# Side-chain changes in a minibinder against a bacterial ferric uptake regulation protein

The target was a bacterial ferric uptake regulation protein.

Target sequence: MSENLAPDSSLQQQMETFEETCRTADLKLTHQRLEIYRELARATDHPSAETLHTRLQKSLPTLSLDTVYRTLATFEQHHLVKKVQTVDSQAHFEAQMSQHHHVICDSCKEIMDFHWNSFDSTPLPEDLRQWGAIRNKNVTIHGTCRKCQDVKAGKKPA

Starting binder sequence: NLSRRWEELSDDQRFRVYAALLAFLDDDDPDSPAFDRLFREVVEEGEGLTPEQREIVERAIRQ

The two are predicted to dock like this:
Amino acid sequence: MSENLAPDSSLQQQMETFEETCRTADLKLTHQRLEIYRELARATDHPSAETLHTRLQKSLPTLSLDTVYRTLATFEQHHLVKKVQTVDSQAHFEAQMSQHHHVICDSCKEIMDFHWNSFDSTPLPEDLRQWGAIRNKNVTIHGTCRKCQDVKAGKKPA
Amino acid sequence: NLSRRWEELSDDQRFRVYAALLAFLDDDDPDSPAFDRLFREVVEEGEGLTPEQREIVERAIRQ
């Protein structure tokens, strides 16, 4: 039922889930925290803390970059956001906590989400079954995206 | 001395320092006075960590 809702309705449901998770974890809901999370939840481009801060300055003109860092660290500690494993100097974040994977272009550093049901459903190797409590398994794939391949071949970027 | 290095750290390194400092506290609240004090002591004043905690922070920076 909910998967047929408009994008704004999906964001509204994600915000409701976020608020309930915070309440359950006894994590205070402030206006700043709600707006930081909302902006990240709307994003599809895995923004950095600096990019997120820039986007929020119109609605939260007194928000400091330090507050964004601290809030994201708290959210990550509580599994409300994820830091995307990248190779550049900026930390990148997402609020998408459902199972998915990343492919990263080594040239332009763009990150794309993808799903891989057969990997997700494959049992862990036997060596890991008694290692301990496993929380997740994810892959990060590195390569060169089609746009960057086209630039190397002299084609016009899209 | 972290206070002298802070402005030279990358965005990712600064994030890792924030995450490490939060892990040293029992309080999950990033707006708490305890976090503010720890951050000032460590980042602005160059103090506030045990040798073991300092190594954790330095390791986080080197990642």

All structures and effects described here came from computation, and none was measured by experiment.

## The first helix and the loop after it

Changing binder phenylalanine 15 to arginine was predicted to compromise affinity for the target. In the binder's first helix, Phe15 had rested against target Tyr69, Leu72, Ala73, Glu76, Lys83 and Phe93. With arginine, no reliable complex was obtained, probably because a flexible, charged side chain suited this largely nonpolar pocket poorly.

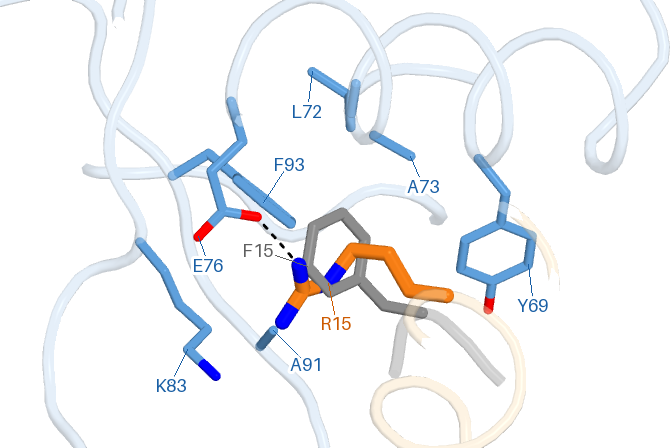
Phenylalanine 15 to arginine near target Tyr69, Leu72, Glu76 and Phe93, with the old side chain in gray, the new one in orange and target residues in blue. Only one of the repeated predictions is pictured each time, with dashes for its possible hydrogen bonds; the text follows the consensus of the predictions, so the two can differ.

Phenylalanine 15 to tyrosine, placed in the starting design, appeared highly favorable to predicted binding. The ring kept most of its packing, and the added hydroxyl allowed hydrogen bonds to target Glu76 and the backbone of target Leu72. Tyrosine thus seemed to satisfy both the nonpolar walls and the polar edge of the pocket. This variant became the running best.

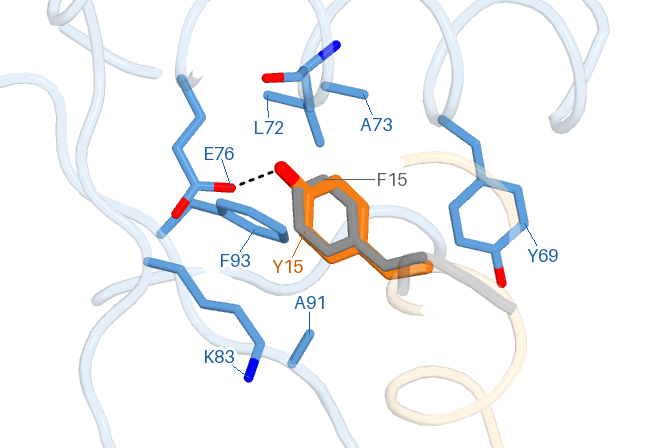
Phenylalanine 15 to tyrosine among target Tyr69, Leu72, Ala73, Glu76 and Phe93.

With aspartate 28 changed to valine, the binder was expected to bind less tightly. Asp28, in the loop between the binder's helices, had formed a hydrogen bond with target His78. Valine has no polar side-chain group and made no lasting contact, which probably accounted for the loss. The change was dropped.

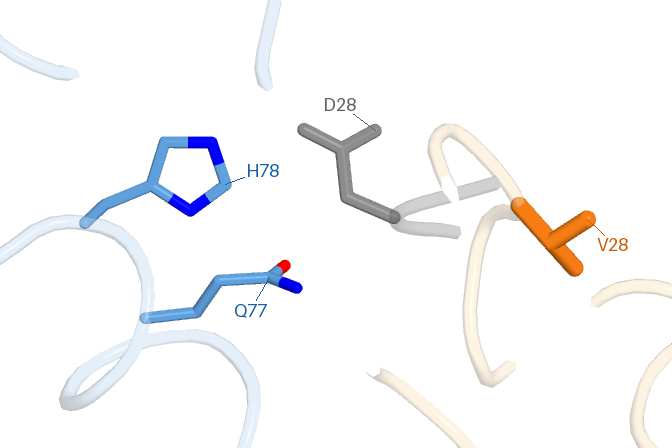
Aspartate 28 to valine near target Gln77 and His78.

The arginine 16 to aspartate variant, set against the running best, was predicted to be a roughly equivalent binder. The change replaced a like-charge pairing between the first helix and target Lys83 with a salt bridge. However, binder Asp29 lost its salt bridge to target Arg33, and binder Pro30 exchanged packing on target Arg70 and Thr74 for target Lys28. These shifts may have offset any gain, and Arg16 was retained.

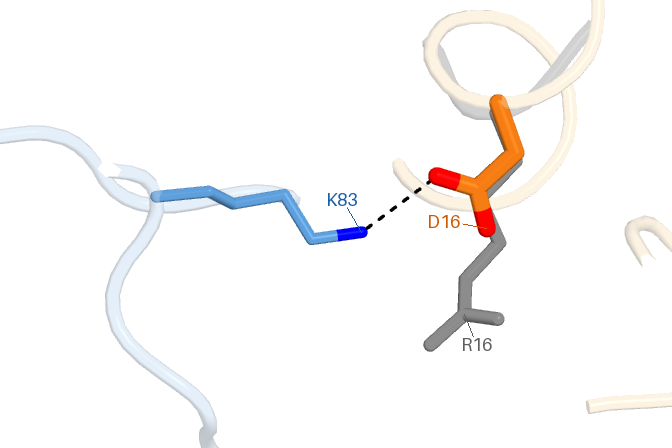
Arginine 16 to aspartate beside target Lys83.

Tyrosine 18 to glutamate seemed to hurt predicted binding severely. Binder Tyr18, also in the first helix, had packed against target Asp66, Tyr69 and Arg70 and formed a hydrogen bond with Asp66. Glutamate gained a salt bridge to Arg70, but it gave up much of the packing and put a negative charge near Asp66, apparently a poor exchange. Tyrosine was kept.

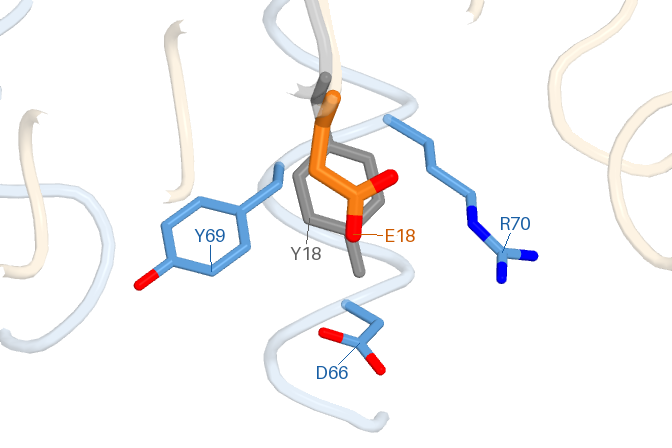
Tyrosine 18 to glutamate beside target Asp66, Tyr69 and Arg70.

## The length of the first helix

Together, serine 10 to threonine, aspartate 12 to glutamate and tyrosine 15 to phenylalanine were predicted to compromise affinity greatly. No dependable binding arrangement emerged, and the variant was discarded. Binder Ser10 and Asp12 had engaged target Ser89, and Asp12 had formed a salt bridge with target Lys83. Removing the Tyr15 hydroxyl undid the earlier gain and plausibly contributed, but the three effects could not be separated.

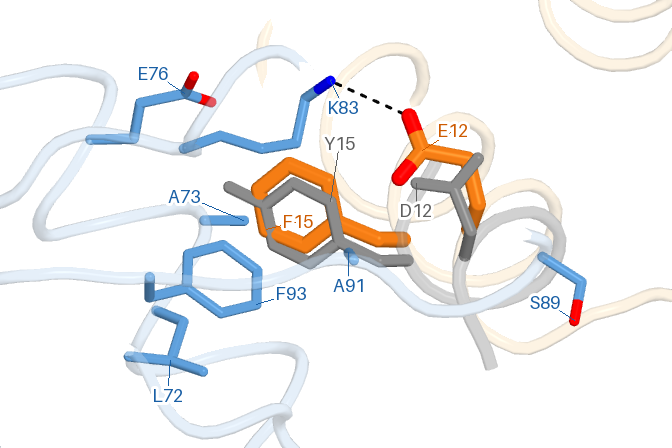
Tyrosine 15 to phenylalanine and aspartate 12 to glutamate near target Leu72, Glu76, Lys83 and Ser89.

Leucine 22 to isoleucine, placed in the running best, appeared favorable to predicted binding. Binder Leu22 had touched target Ala73, Thr74 and Gln77, whereas isoleucine touched only Ala73, so local packing did not explain the gain. The branched side chain may have reseated the neighboring loop: binder Asp26 gained a hydrogen bond to target Gln77 and binder Asp28 packed on target Leu27, although binder Asp29 and Pro30 lost contacts. The change was carried forward.

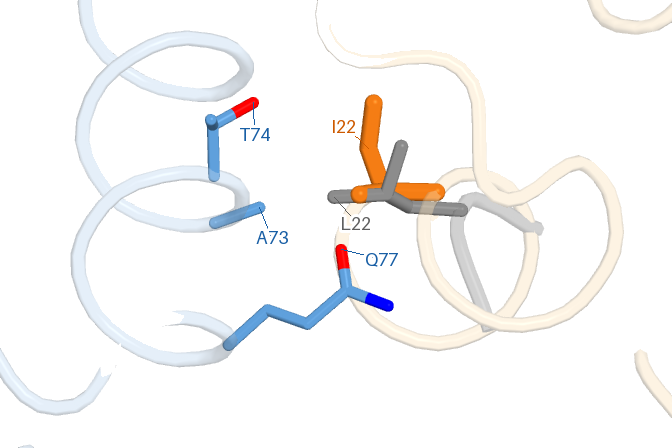
Leucine 22 to isoleucine near target Ala73, Thr74 and Gln77.

With tyrosine 15 changed to isoleucine, the binder was expected to bind less tightly. Isoleucine still reached target Tyr69, Ala73 and Phe93, but lost the hydrogen bonds to target Leu72 and Glu76. Binder Asp11 and Tyr18 also lost hydrogen bonds, suggesting that an underfilled pocket unsettled the surrounding helix. Tyr15 remained.

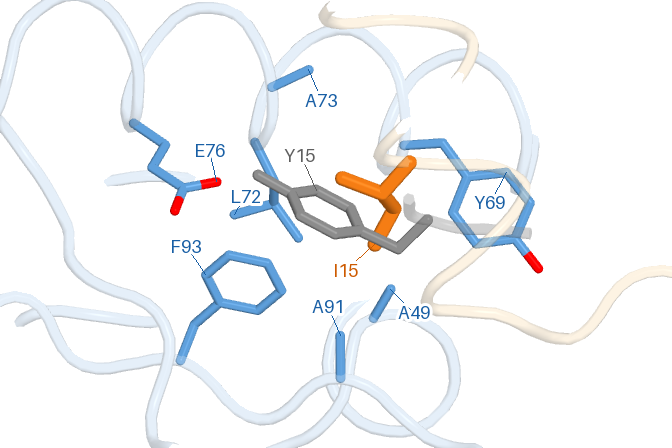
Tyrosine 15 to isoleucine among target Tyr69, Leu72, Ala73, Glu76 and Phe93.

The tyrosine 18 to tryptophan variant was predicted to be a much weaker binder than the running best and was not kept. The larger ring still packed on target Tyr69 and Arg70, but neither touched nor formed a hydrogen bond with target Asp66. Binder Asp26 also lost its bond to target Gln77. Aromatic bulk alone did not appear sufficient here.

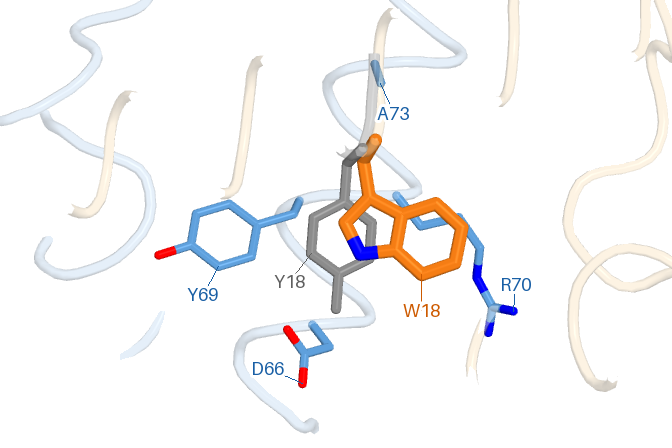
Tyrosine 18 to tryptophan beside target Asp66, Tyr69 and Arg70.

Combining aspartate 11 to tyrosine, tyrosine 18 to valine and serine 32 to phenylalanine seemed to hurt predicted binding badly. The variant could not be placed on the target with confidence and was set aside. Binder Asp11 had formed hydrogen bonds to target Tyr69 and the backbone of target Ser89 and Ala91, while binder Ser32 only grazed target Arg70. Disturbing Asp11 and Tyr18 together was a likely cause, though no change was isolated.

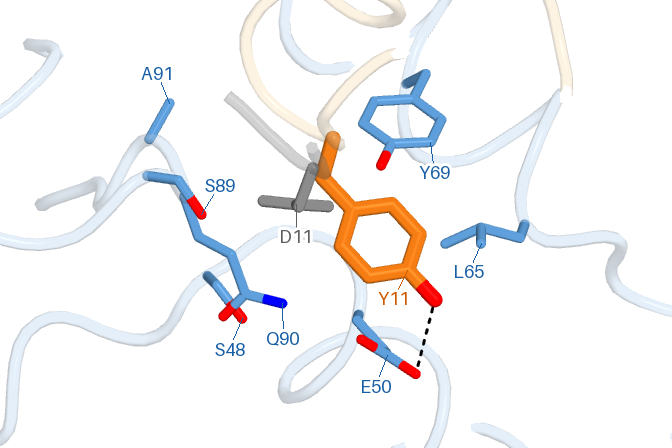
Aspartate 11 to tyrosine near target Glu50, Tyr69, Ser89, Gln90 and Ala91.

Changing tyrosine 15 to arginine was predicted to compromise affinity severely, and the running best stood. As when arginine replaced phenylalanine here, no credible complex formed. The nearby target Glu76 apparently could not compensate for placing a charge where a ring had packed.

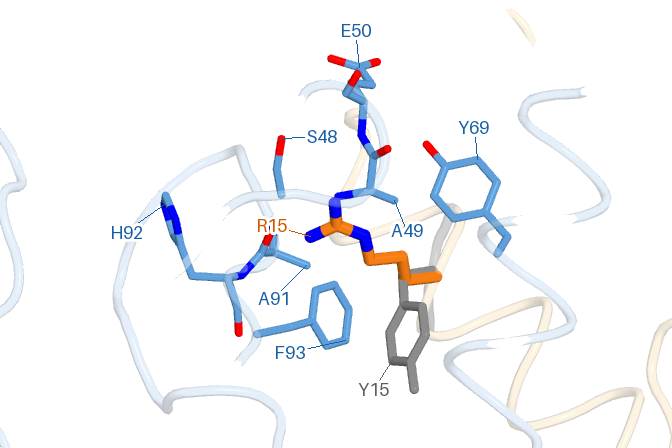
Tyrosine 15 to arginine, with the variant laid onto the earlier design's pose, near target Glu50, Tyr69, Ala91 and Phe93.

Serine 10 to threonine, placed alone in the running best, appeared inconsequential for predicted binding. Just ahead of the first helix, threonine reproduced serine's packing on target Ser89 and its hydrogen bond to that residue's backbone, as might be expected from their shared hydroxyl. Binder Asp26 lost its bond to target Gln77 with no evident cost. The change was not adopted from this variant.

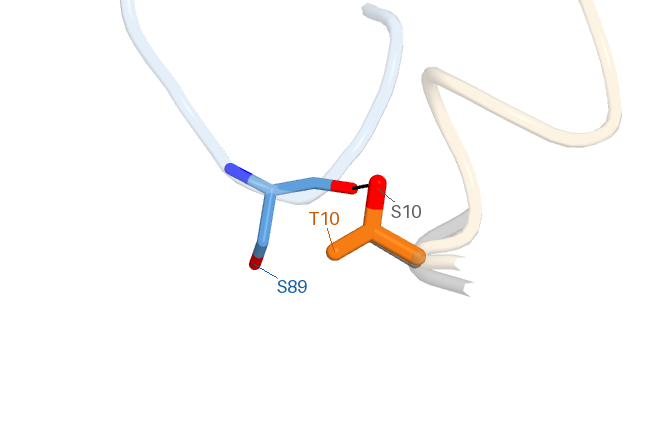
Serine 10 to threonine beside target Ser89.

## Both helices and the connecting loop

With serine 10 to threonine, leucine 21 to isoleucine and leucine 38 to phenylalanine together, the binder was expected to bind more tightly. Thr10 packed on target Ser89 without the hydrogen bond, and binder positions 21 and 38, in the first and second helices, made no persistent target contact before or after. Binder Tyr15 gained packing on target Glu76, while binder Arg14 lost packing on target Tyr69. Since threonine alone had been about neutral, altered packing within the binder may have helped, but the contacts did not establish this. All three changes entered the running best.

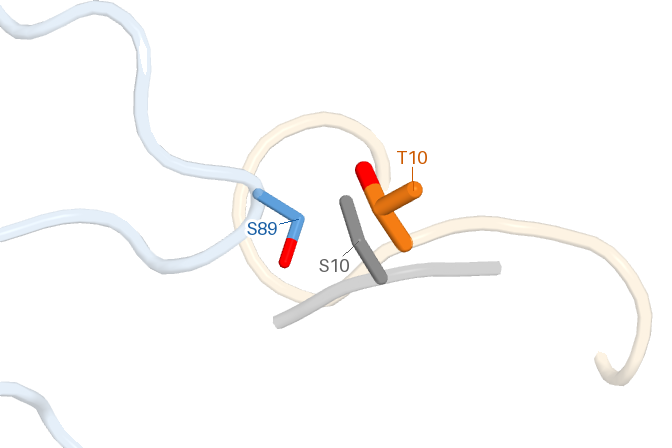
Serine 10 to threonine, one of this variant's changes, beside target Ser89.

The variant with tyrosine 18 to phenylalanine, isoleucine 22 to glutamine and aspartate 28 to glutamine was predicted to be a far weaker binder than the running best. Binder Gln22 gained hydrogen bonds to target Thr74 and Gln77. However, Phe18 kept its packing without the bond to target Asp66, and Gln28 lost the loop's hold on target Leu27, Arg33 and His78. The losses presumably outweighed the gains, although no single change could be blamed, and none was kept.

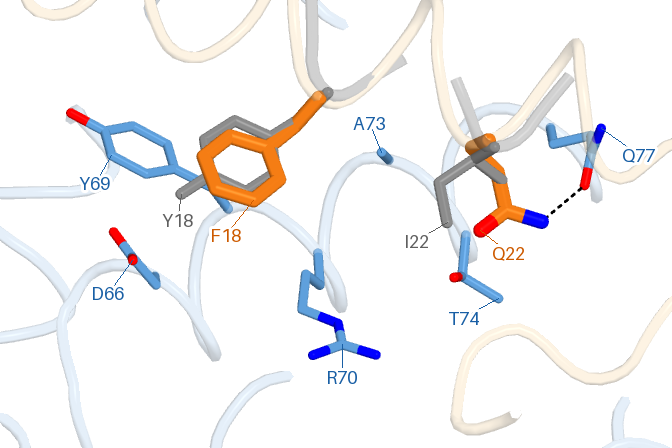
Tyrosine 18 to phenylalanine and isoleucine 22 to glutamine near target Asp66, Tyr69, Arg70, Thr74 and Gln77.

Tyrosine 18 to glutamine seemed to hurt predicted binding greatly and was rejected. Glutamine preserved the hydrogen bond to target Asp66 and still touched target Tyr69, but no longer packed on Asp66 or target Arg70. Taken with the tryptophan variant, this suggested that the site needed a ring and a well-placed hydrogen-bond donor together.

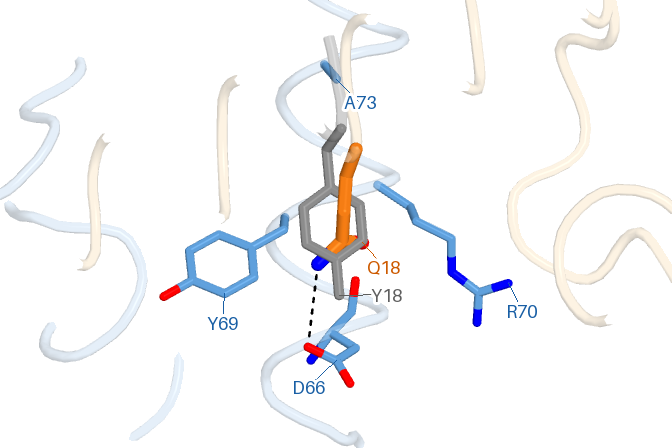
Tyrosine 18 to glutamine beside target Asp66, Tyr69 and Arg70.

Changing aspartate 11 to leucine was predicted to compromise affinity. At the start of the first helix, leucine kept the backbone pairing with target Ser89 and packed on target Glu50 and Gln90. It lost the hydrogen bonds to target Tyr69 and the backbone of target Ala91, which nonpolar packing apparently could not replace. Asp11 was retained.

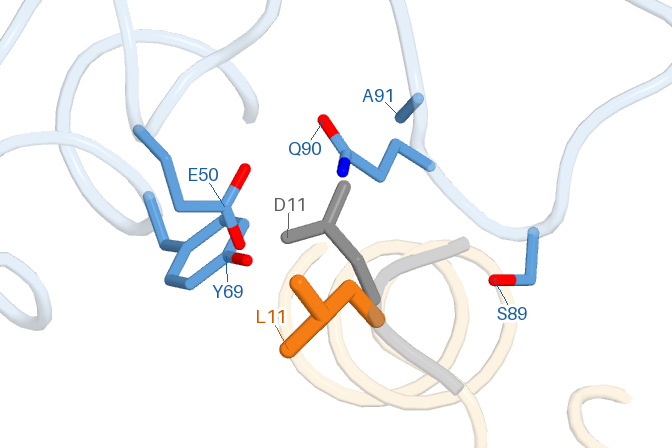
Aspartate 11 to leucine near target Glu50, Tyr69, Ser89, Gln90 and Ala91.

Alanine 23 to leucine, placed in the running best, appeared to matter little for predicted binding. Either side chain at this first-helix position only brushed target Gln77, so the extra bulk probably found nothing to pack against. Alanine stayed.

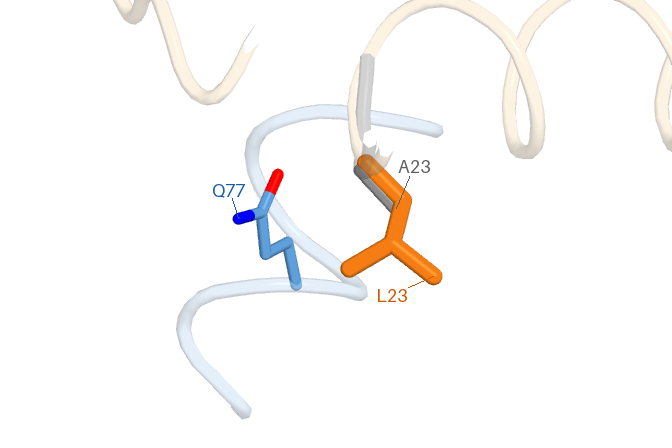
Alanine 23 to leucine near target Gln77.

With aspartate 11 to valine, proline 30 to lysine and phenylalanine 39 to tryptophan, the binder was expected to bind much less tightly. No trustworthy complex was found, and the changes were dropped. Valine could not make the side-chain hydrogen bonds of binder Asp11. Lysine put a positive charge where binder Pro30 had packed on target Lys28 and Arg33, while binder Phe39 had hardly reached target Asp66. Either of the first two changes was a plausible cause, but their contributions were unresolved.

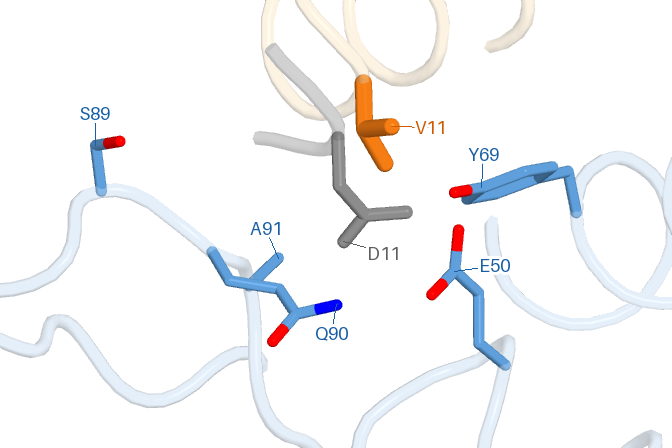
Aspartate 11 to valine near target Glu50, Tyr69, Ser89, Gln90 and Ala91.

The variant with aspartate 28 to leucine, serine 32 to leucine and phenylalanine 35 to glutamate was predicted to be a much weaker binder than the running best. None of the new residues held a stable contact. The hydrogen bonds from binder Asp28 to target His78 and Arg33 disappeared, as did the packing of second-helix Phe35 on target Arg70, and Glu35 formed no salt bridge in its place. The result agreed with the earlier loss at position 28 but could not be assigned to it alone. The variant was discarded.

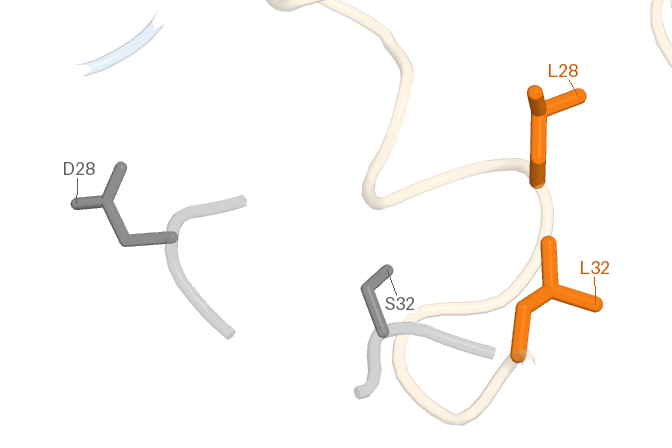
Aspartate 28 to leucine and serine 32 to leucine, with the old binder laid onto the new pose and no target residue close enough to be drawn.

## The interface as a whole

The best design overall carried serine 10 to threonine, phenylalanine 15 to tyrosine, leucine 21 to isoleucine, leucine 22 to isoleucine and leucine 38 to phenylalanine. It was predicted to bind far better than the starting design, with a confidently modelled interface.

Final binder sequence: NLSRRWEELTDDQRYRVYAAIIAFLDDDDPDSPAFDRFFREVVEEGEGLTPEQREIVERAIRQ

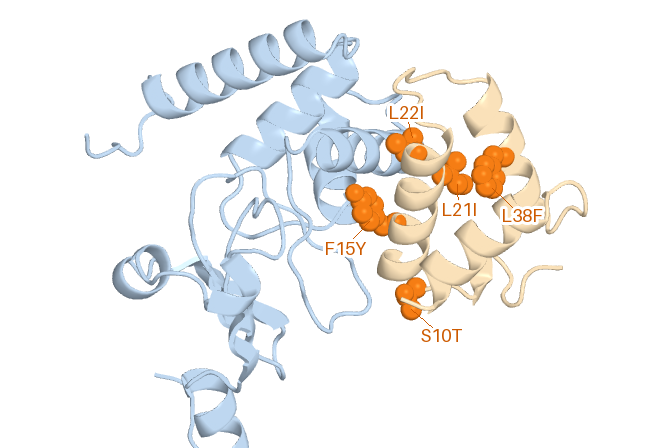
The final complex, with the target in pale blue, the binder in pale orange and the side chains that differ from the start as orange spheres.

The predictions favored tyrosines at binder positions 15 and 18, each combining ring packing with hydrogen bonding. Tyr15 filled the pocket around target Tyr69, Ala73 and Phe93 while bonding to target Leu72 and Glu76, and Tyr18 lay against target Tyr69 and Arg70 while bonding to target Asp66. On either side, the predictions favored aspartate at binder position 11, facing target Tyr69 and Ala91, and at position 28, facing target His78. Isoleucine was preferred to leucine at position 22, against target Ala73. Binder Asp12, Pro30, Phe35 and Asp36 supplied further contacts, but none was tested alone.

The changes tried singly at binder positions 10, 16 and 23 made little predicted difference, even when one added a salt bridge. The predictions argued against arginine or isoleucine at position 15, against giving up either the ring or the bond to target Asp66 at position 18, and against nonpolar side chains at positions 11 and 28.